Client: Which surface does my binder cover? It is a minibinder against a DUF4219 domain-containing protein from Collybiopsis confluens.

Target: MSETMKFAKLSNSNYNDWKSDMQAHLGEHGLWRLVCGKEPMPTKADLVKDWETKAIKAASKIYLAVGQDQKVHIREFLEDPVAMWKKLESVHVSKKPVARFNAYDDLFTISKKEDETLMDLSTRVTEAMAKIKNLRPAKFTVDELDKELEAT

Starting binder: MPRSRSSRISLEELLRILEEALRKNGGPSARRFPRRFVRRIKRRYGGNDEAMLYAASNFMIFYKFFKTRFGDDVSDEEILDLFFDTALR

Consultant: A largely helical, hydrophobic surface running from the target's Leu107 to Leu149, met mainly by binder helices 3 and 4. Residues numbered above 100 are the target's; all mutations are the binder's. Every structure and effect here is computed, and none is confirmed by experiment.

Client: What does S6E+L82V do?

Consultant: It is predicted to be deleterious, with no reliable placement on the target. Ser6, in a loop, has no consistent contact, whereas Leu82 in helix 4 rests against Leu118, Met119 and Ser122. Valine may be too short, though the mutations aren't separated.

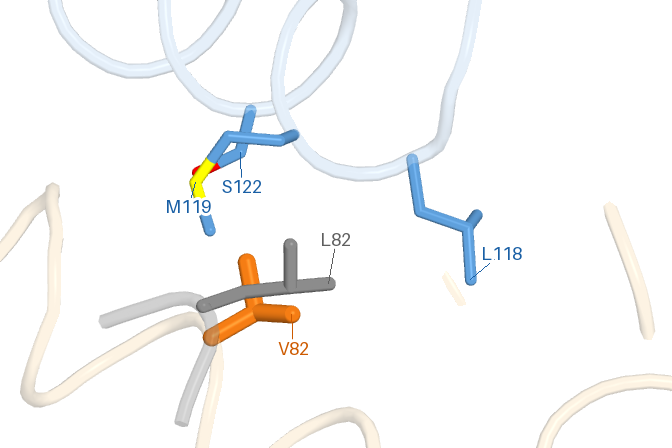
L82V near target Leu118, Met119 and Ser122, with the old side chain gray, the new orange and the target blue. Here and below, any dashes link polar atoms that lie close in one sampled model; the description keeps to bonds found in a majority of the models.

Client: And F62M+F65Y+D85E?

Consultant: This mutant outperforms in silico and becomes the running best. In helix 3, Tyr65 keeps most of phenylalanine's hydrophobic contacts and adds a hydrogen bond to the Ile110 backbone. Met62 retains Met129 but gives up Ser122 and Val125, while Glu85 still touches Met119. The new bond may help, but no mutation earns the credit alone.

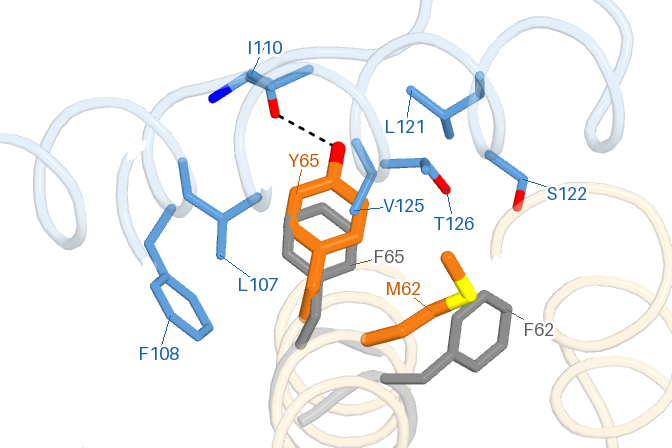
F65Y and F62M with target Phe108, Ile110, Leu121 and Val125.

Client: What about L82T+E85D?

Consultant: Expect a much weaker binder; the model finds no dependable pose. Aspartate at 85 is tolerated in the starting design, so suspicion falls on small, polar threonine facing Leu118 and Met119.

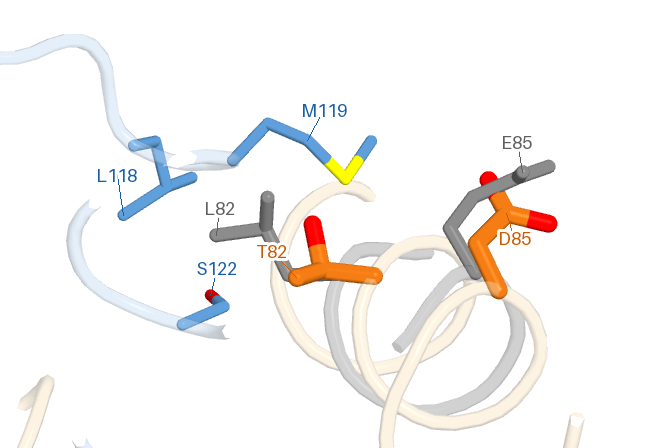
L82T and E85D beside target Leu118, Met119 and Ser122.

Client: How does I61V+E85M fare?

Consultant: It is predicted to be neutral, so the running best stands. Val61 keeps Tyr104 and Met129 but loses Ile132, and Met85 touches Met119 as glutamate does. Elsewhere, binder Lys64 gains a hydrogen bond to Thr152 and Glu50 loses one to Phe140. The changes may offset each other.

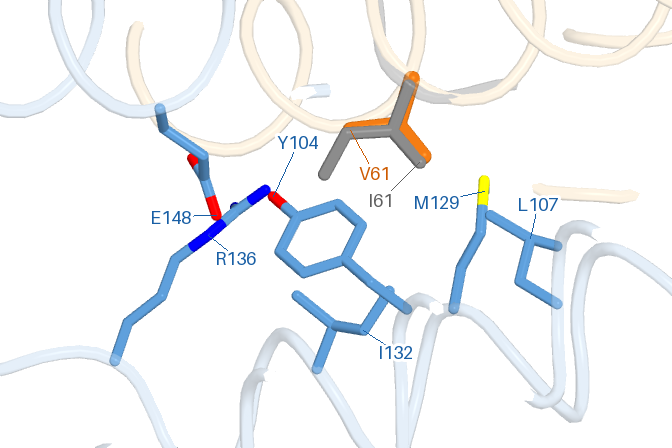
I61V among target Tyr104, Met129 and Ile132.

Client: What happens with E13Q+N58Y+Y65W?

Consultant: It underperforms badly in silico, and its position is uncertain. Glu13 only grazes Val142, but Asn58 touches Met129 and hydrogen-bonds to Arg136, and Tyr65 sits among Phe108, Ile110, Leu121 and Val125. Larger side chains may crowd either site, and tryptophan lacks tyrosine's hydroxyl.

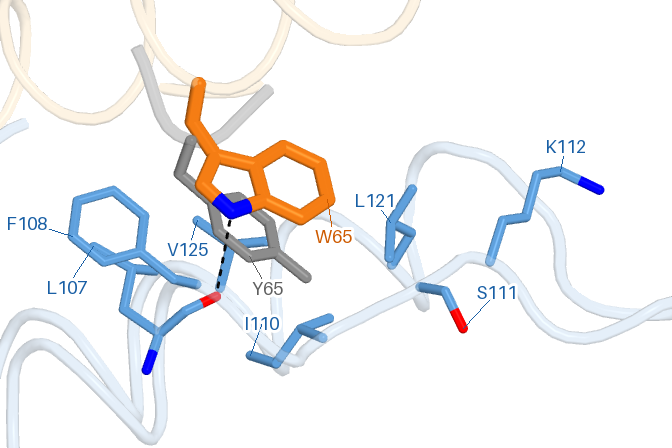
Y65W with target Phe108, Ile110, Leu121 and Val125.

Client: And Y65M+R69S?

Consultant: The pair is predicted to be strongly deleterious, leaving no trustworthy complex. In the running best, Tyr65 bonds to the Ile110 backbone, and Arg69 to Ser111 and the backbone from Phe108 to Ile110. Methionine cannot donate such a bond and serine is probably too short, so both holds on this stretch may go.

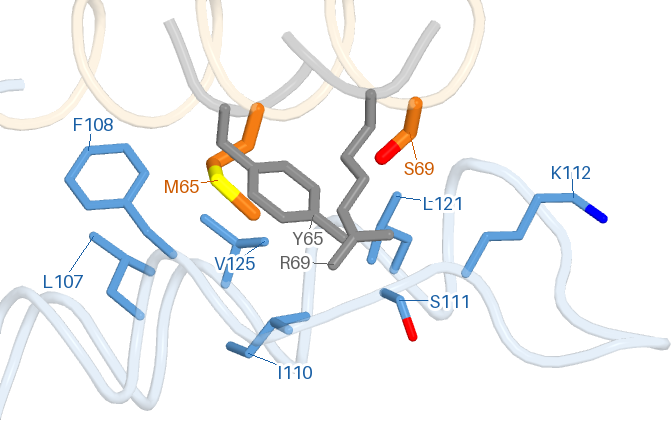
Y65M and R69S near target Phe108, Ile110 and Ser111.

Client: What does F66N+L82N give?

Consultant: A far weaker binder is expected, with no settled pose. Phe66 covers Leu121 and Ser122, next to Leu82's patch. Small polar amides would presumably cover this greasy surface poorly.

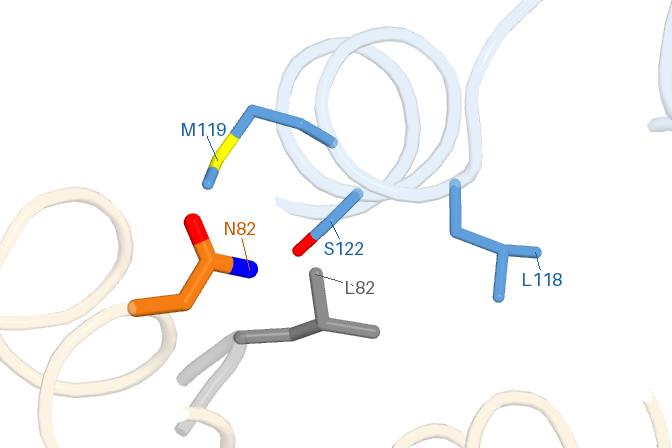
L82N, overlaid on the earlier design's pose, with target Leu118, Met119 and Ser122.

Client: What about E50W?

Consultant: It probably underperforms in silico. Glu50 in helix 3 touches Phe140 and hydrogen-bonds to its backbone; tryptophan keeps only the touch. That bond also disappears in the neutral I61V+E85M, so its loss is an incomplete explanation.

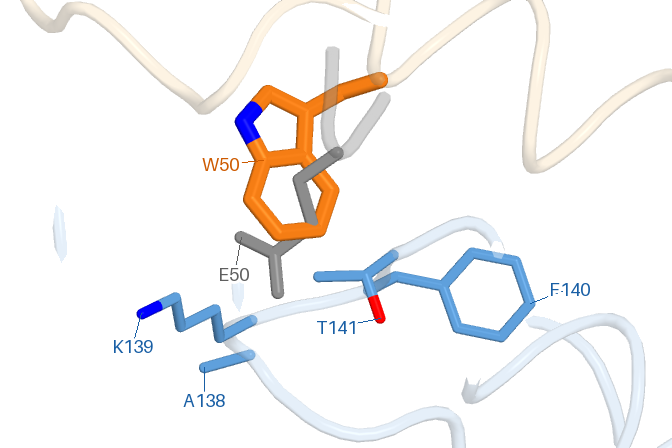
E50W beside target Lys139, Phe140 and Thr141.

Client: And I17H+T86H?

Consultant: This is predicted to be highly deleterious, and the binder cannot be placed reliably. Ile17 in helix 1 brushes Val142 and Leu145. Thr86 in helix 4 nestles against Met119 and Thr123, hydrogen-bonding to Ser122 and Thr126. Histidine may be too bulky there, though either mutation could be responsible.

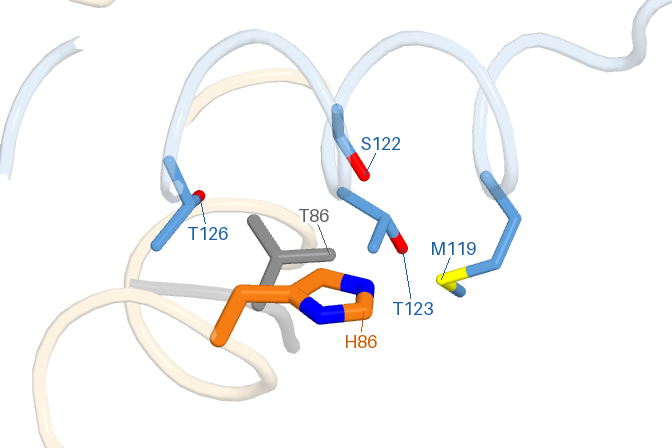
T86H with target Met119, Ser122, Thr123 and Thr126.

Client: How does N58H+R69M+L82I compare?

Consultant: It is expected to be a weaker binder, without a credible pose. Methionine cannot make Arg69's hydrogen bonds, histidine may disturb Asn58's link to Arg136, and isoleucine branches differently against Leu118 and Met119. Their shares of the loss are unknown.

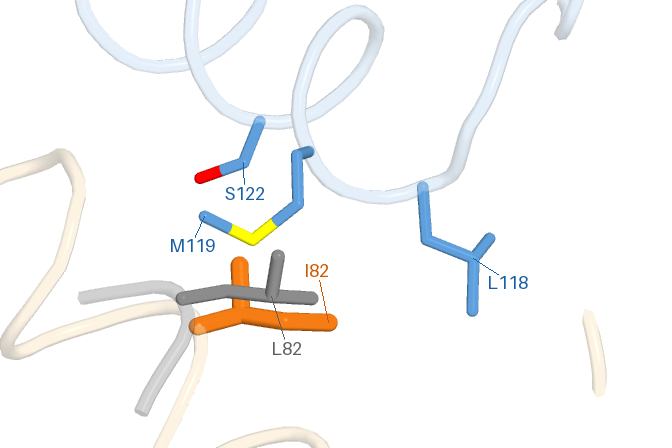
L82I against target Leu118, Met119 and Ser122.

Client: What about E85K+A87L?

Consultant: The mutant underperforms in silico, its placement unresolved. Both sites are in helix 4, where Glu85 touches Met119 and Ala87 just reaches Thr126. One reverses a charge and the other adds bulk, but these contacts don't explain the result.

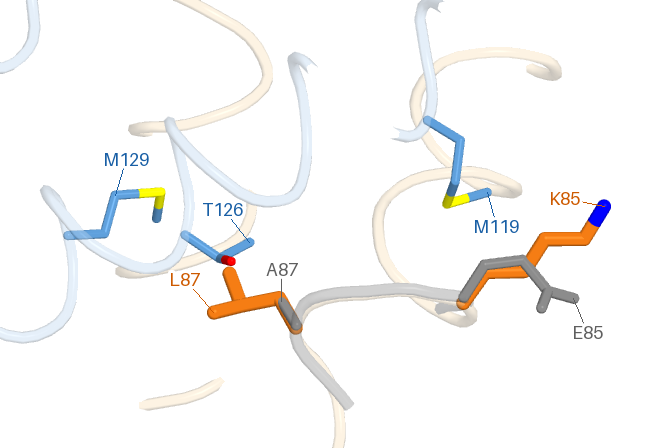
A87L and E85K near target Met119, Thr126 and Met129.

Client: And N58K+M62V?

Consultant: The predicted effect is severely deleterious, with no convincing arrangement. Asn58 and Met62 both meet Met129. Lysine would bring a positive charge near Arg136, and valine has less reach than methionine; either might unseat helix 3.

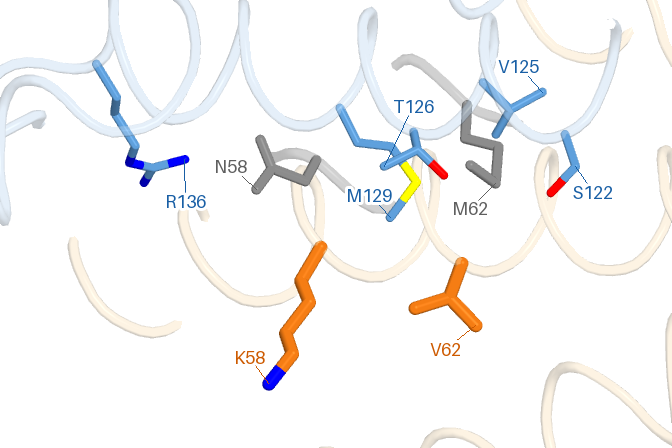
N58K and M62V with target Met129 and Arg136.

Client: What does L82W do?

Consultant: Alone, it yields what is expected to be a much weaker binder, lacking a reliable pose. Tryptophan may not fit against Leu118, Met119 and Ser122. Valine, threonine, asparagine and isoleucine also appear here only in losing mutants, suggesting that leucine's shape matters as well as its hydrophobicity.

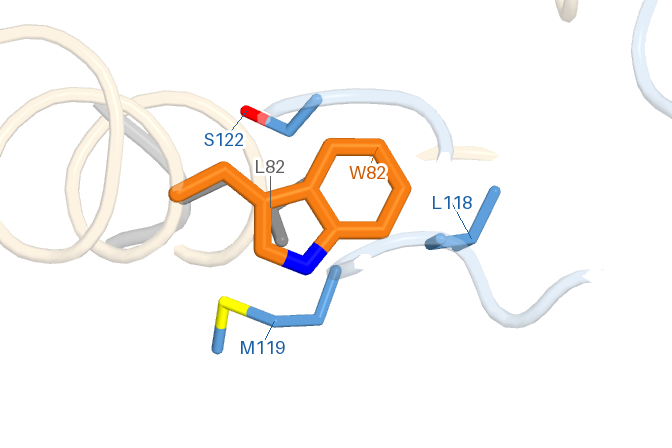
L82W, superimposed on the earlier design's pose, with target Leu118, Met119 and Ser122.

Client: What about Y54D?

Consultant: It is predicted to be strongly beneficial and becomes the running best. Tyr54 in helix 3 lies against Arg136 and Phe140, whereas aspartate forms a salt bridge with Lys133. Binder Glu50 and Leu53 let go of Phe140, Met60 gains Val142 and Leu145, and Lys24 pairs with Asp146. The gain may reflect both the charge match and this wider reseating.

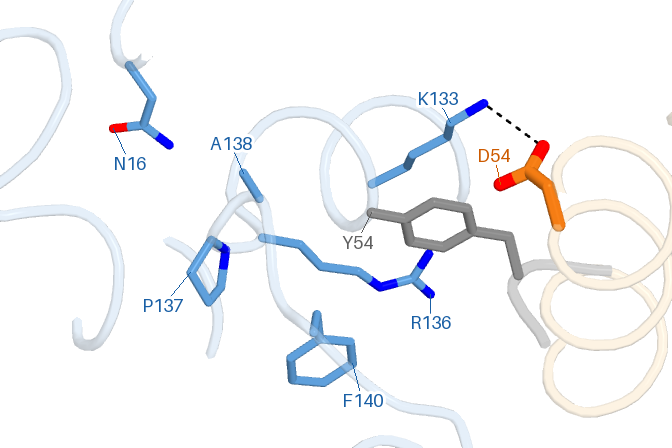
Y54D with target Lys133, Arg136 and Phe140.

Client: And S57V+I61F?

Consultant: It underperforms by a wide margin in silico. Val57 meets Phe140 and Leu145, where serine makes only glancing contact. Phe61 keeps isoleucine's Met129 and Leu149, loses Leu145, and adds Tyr104, Leu107, Phe108 and Glu148. Meanwhile, binder Met60 loses Val142, and Lys64 no longer rests on Leu149. The extra bulk perhaps displaces helix 3 despite the added contacts.

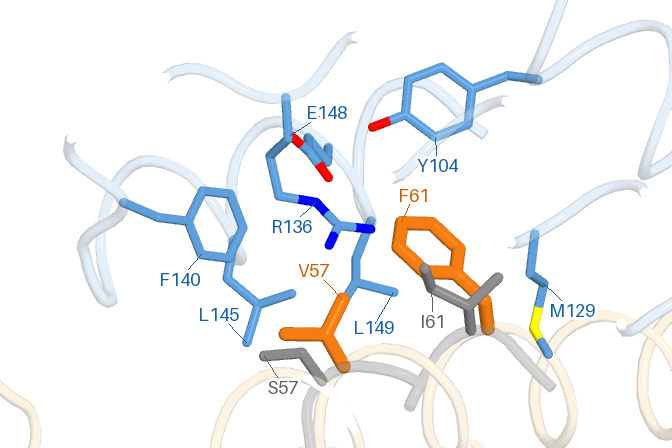
I61F and S57V among target Tyr104, Met129, Phe140, Leu145 and Leu149.

Client: How does E20R+K24R fare?

Consultant: A stronger binder is expected, making this the running best. In helix 1, Glu20 has no lasting contact, but Arg20 forms salt bridges with Asp143 and Asp146. Arg24 keeps lysine's bridge to Asp146 and also touches Glu150. Positive charge plausibly suits this acidic patch, though neither mutation is isolated.

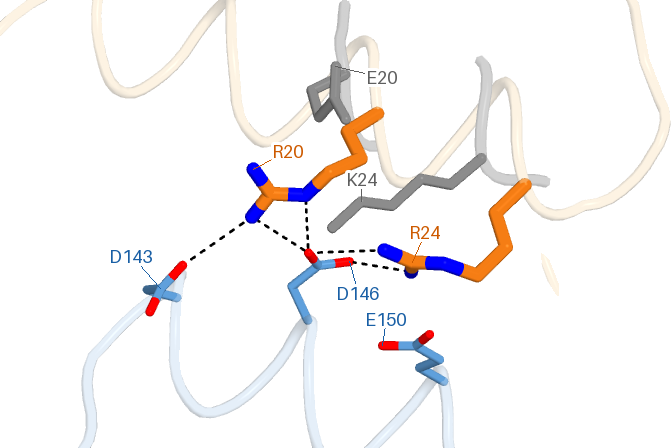
K24R and E20R facing target Asp143, Asp146 and Glu150.

Client: Which design is best overall?

Consultant: That last mutant, carrying E20R+K24R+Y54D+F62M+F65Y+D85E. It far outperforms the start in silico, with a confidently modelled interface.

Final binder: MPRSRSSRISLEELLRILERALRRNGGPSARRFPRRFVRRIKRRYGGNDEAMLDAASNFMIMYKYFKTRFGDDVSDEEILDLFFETALR

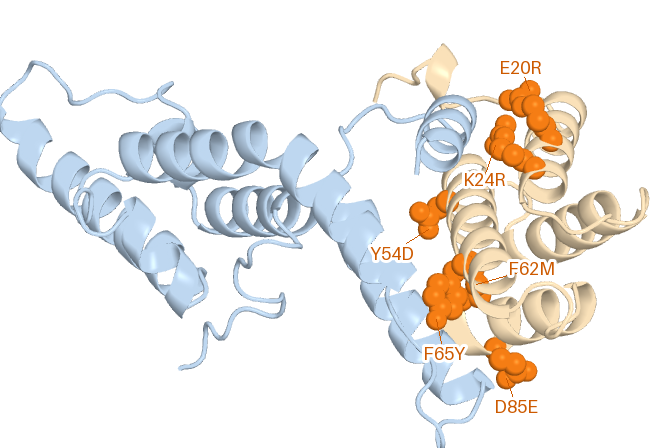
The whole final complex, target pale blue and binder pale orange, with side chains that differ from the start as orange spheres.

Client: What does this target want from a binder?

Consultant: The predictions favor a hydrophobic center with matched charges around it. On the binder, that means Met60 and Ile61 against Leu145 and Leu149, Met62 on Met129, Phe66 over Leu121, and Leu82 against Leu118 and Met119. Tyr65 supplies a ring and a hydrogen bond at Ile110, Arg69 a long donor for Ser111, and Asn58 and Thr86 compact polar side chains. An acid at 54 suits Lys133, and arginines at 20 and 24 suit Asp143 and Asp146.

The predictions argue against replacing Leu82, especially with tryptophan. Less certainly, since those mutations come in groups, they disfavor added bulk at 57, 58, 61, 65 and 86, a small polar residue at 66, and losing the hydrogen-bonding side chains at 65 and 69.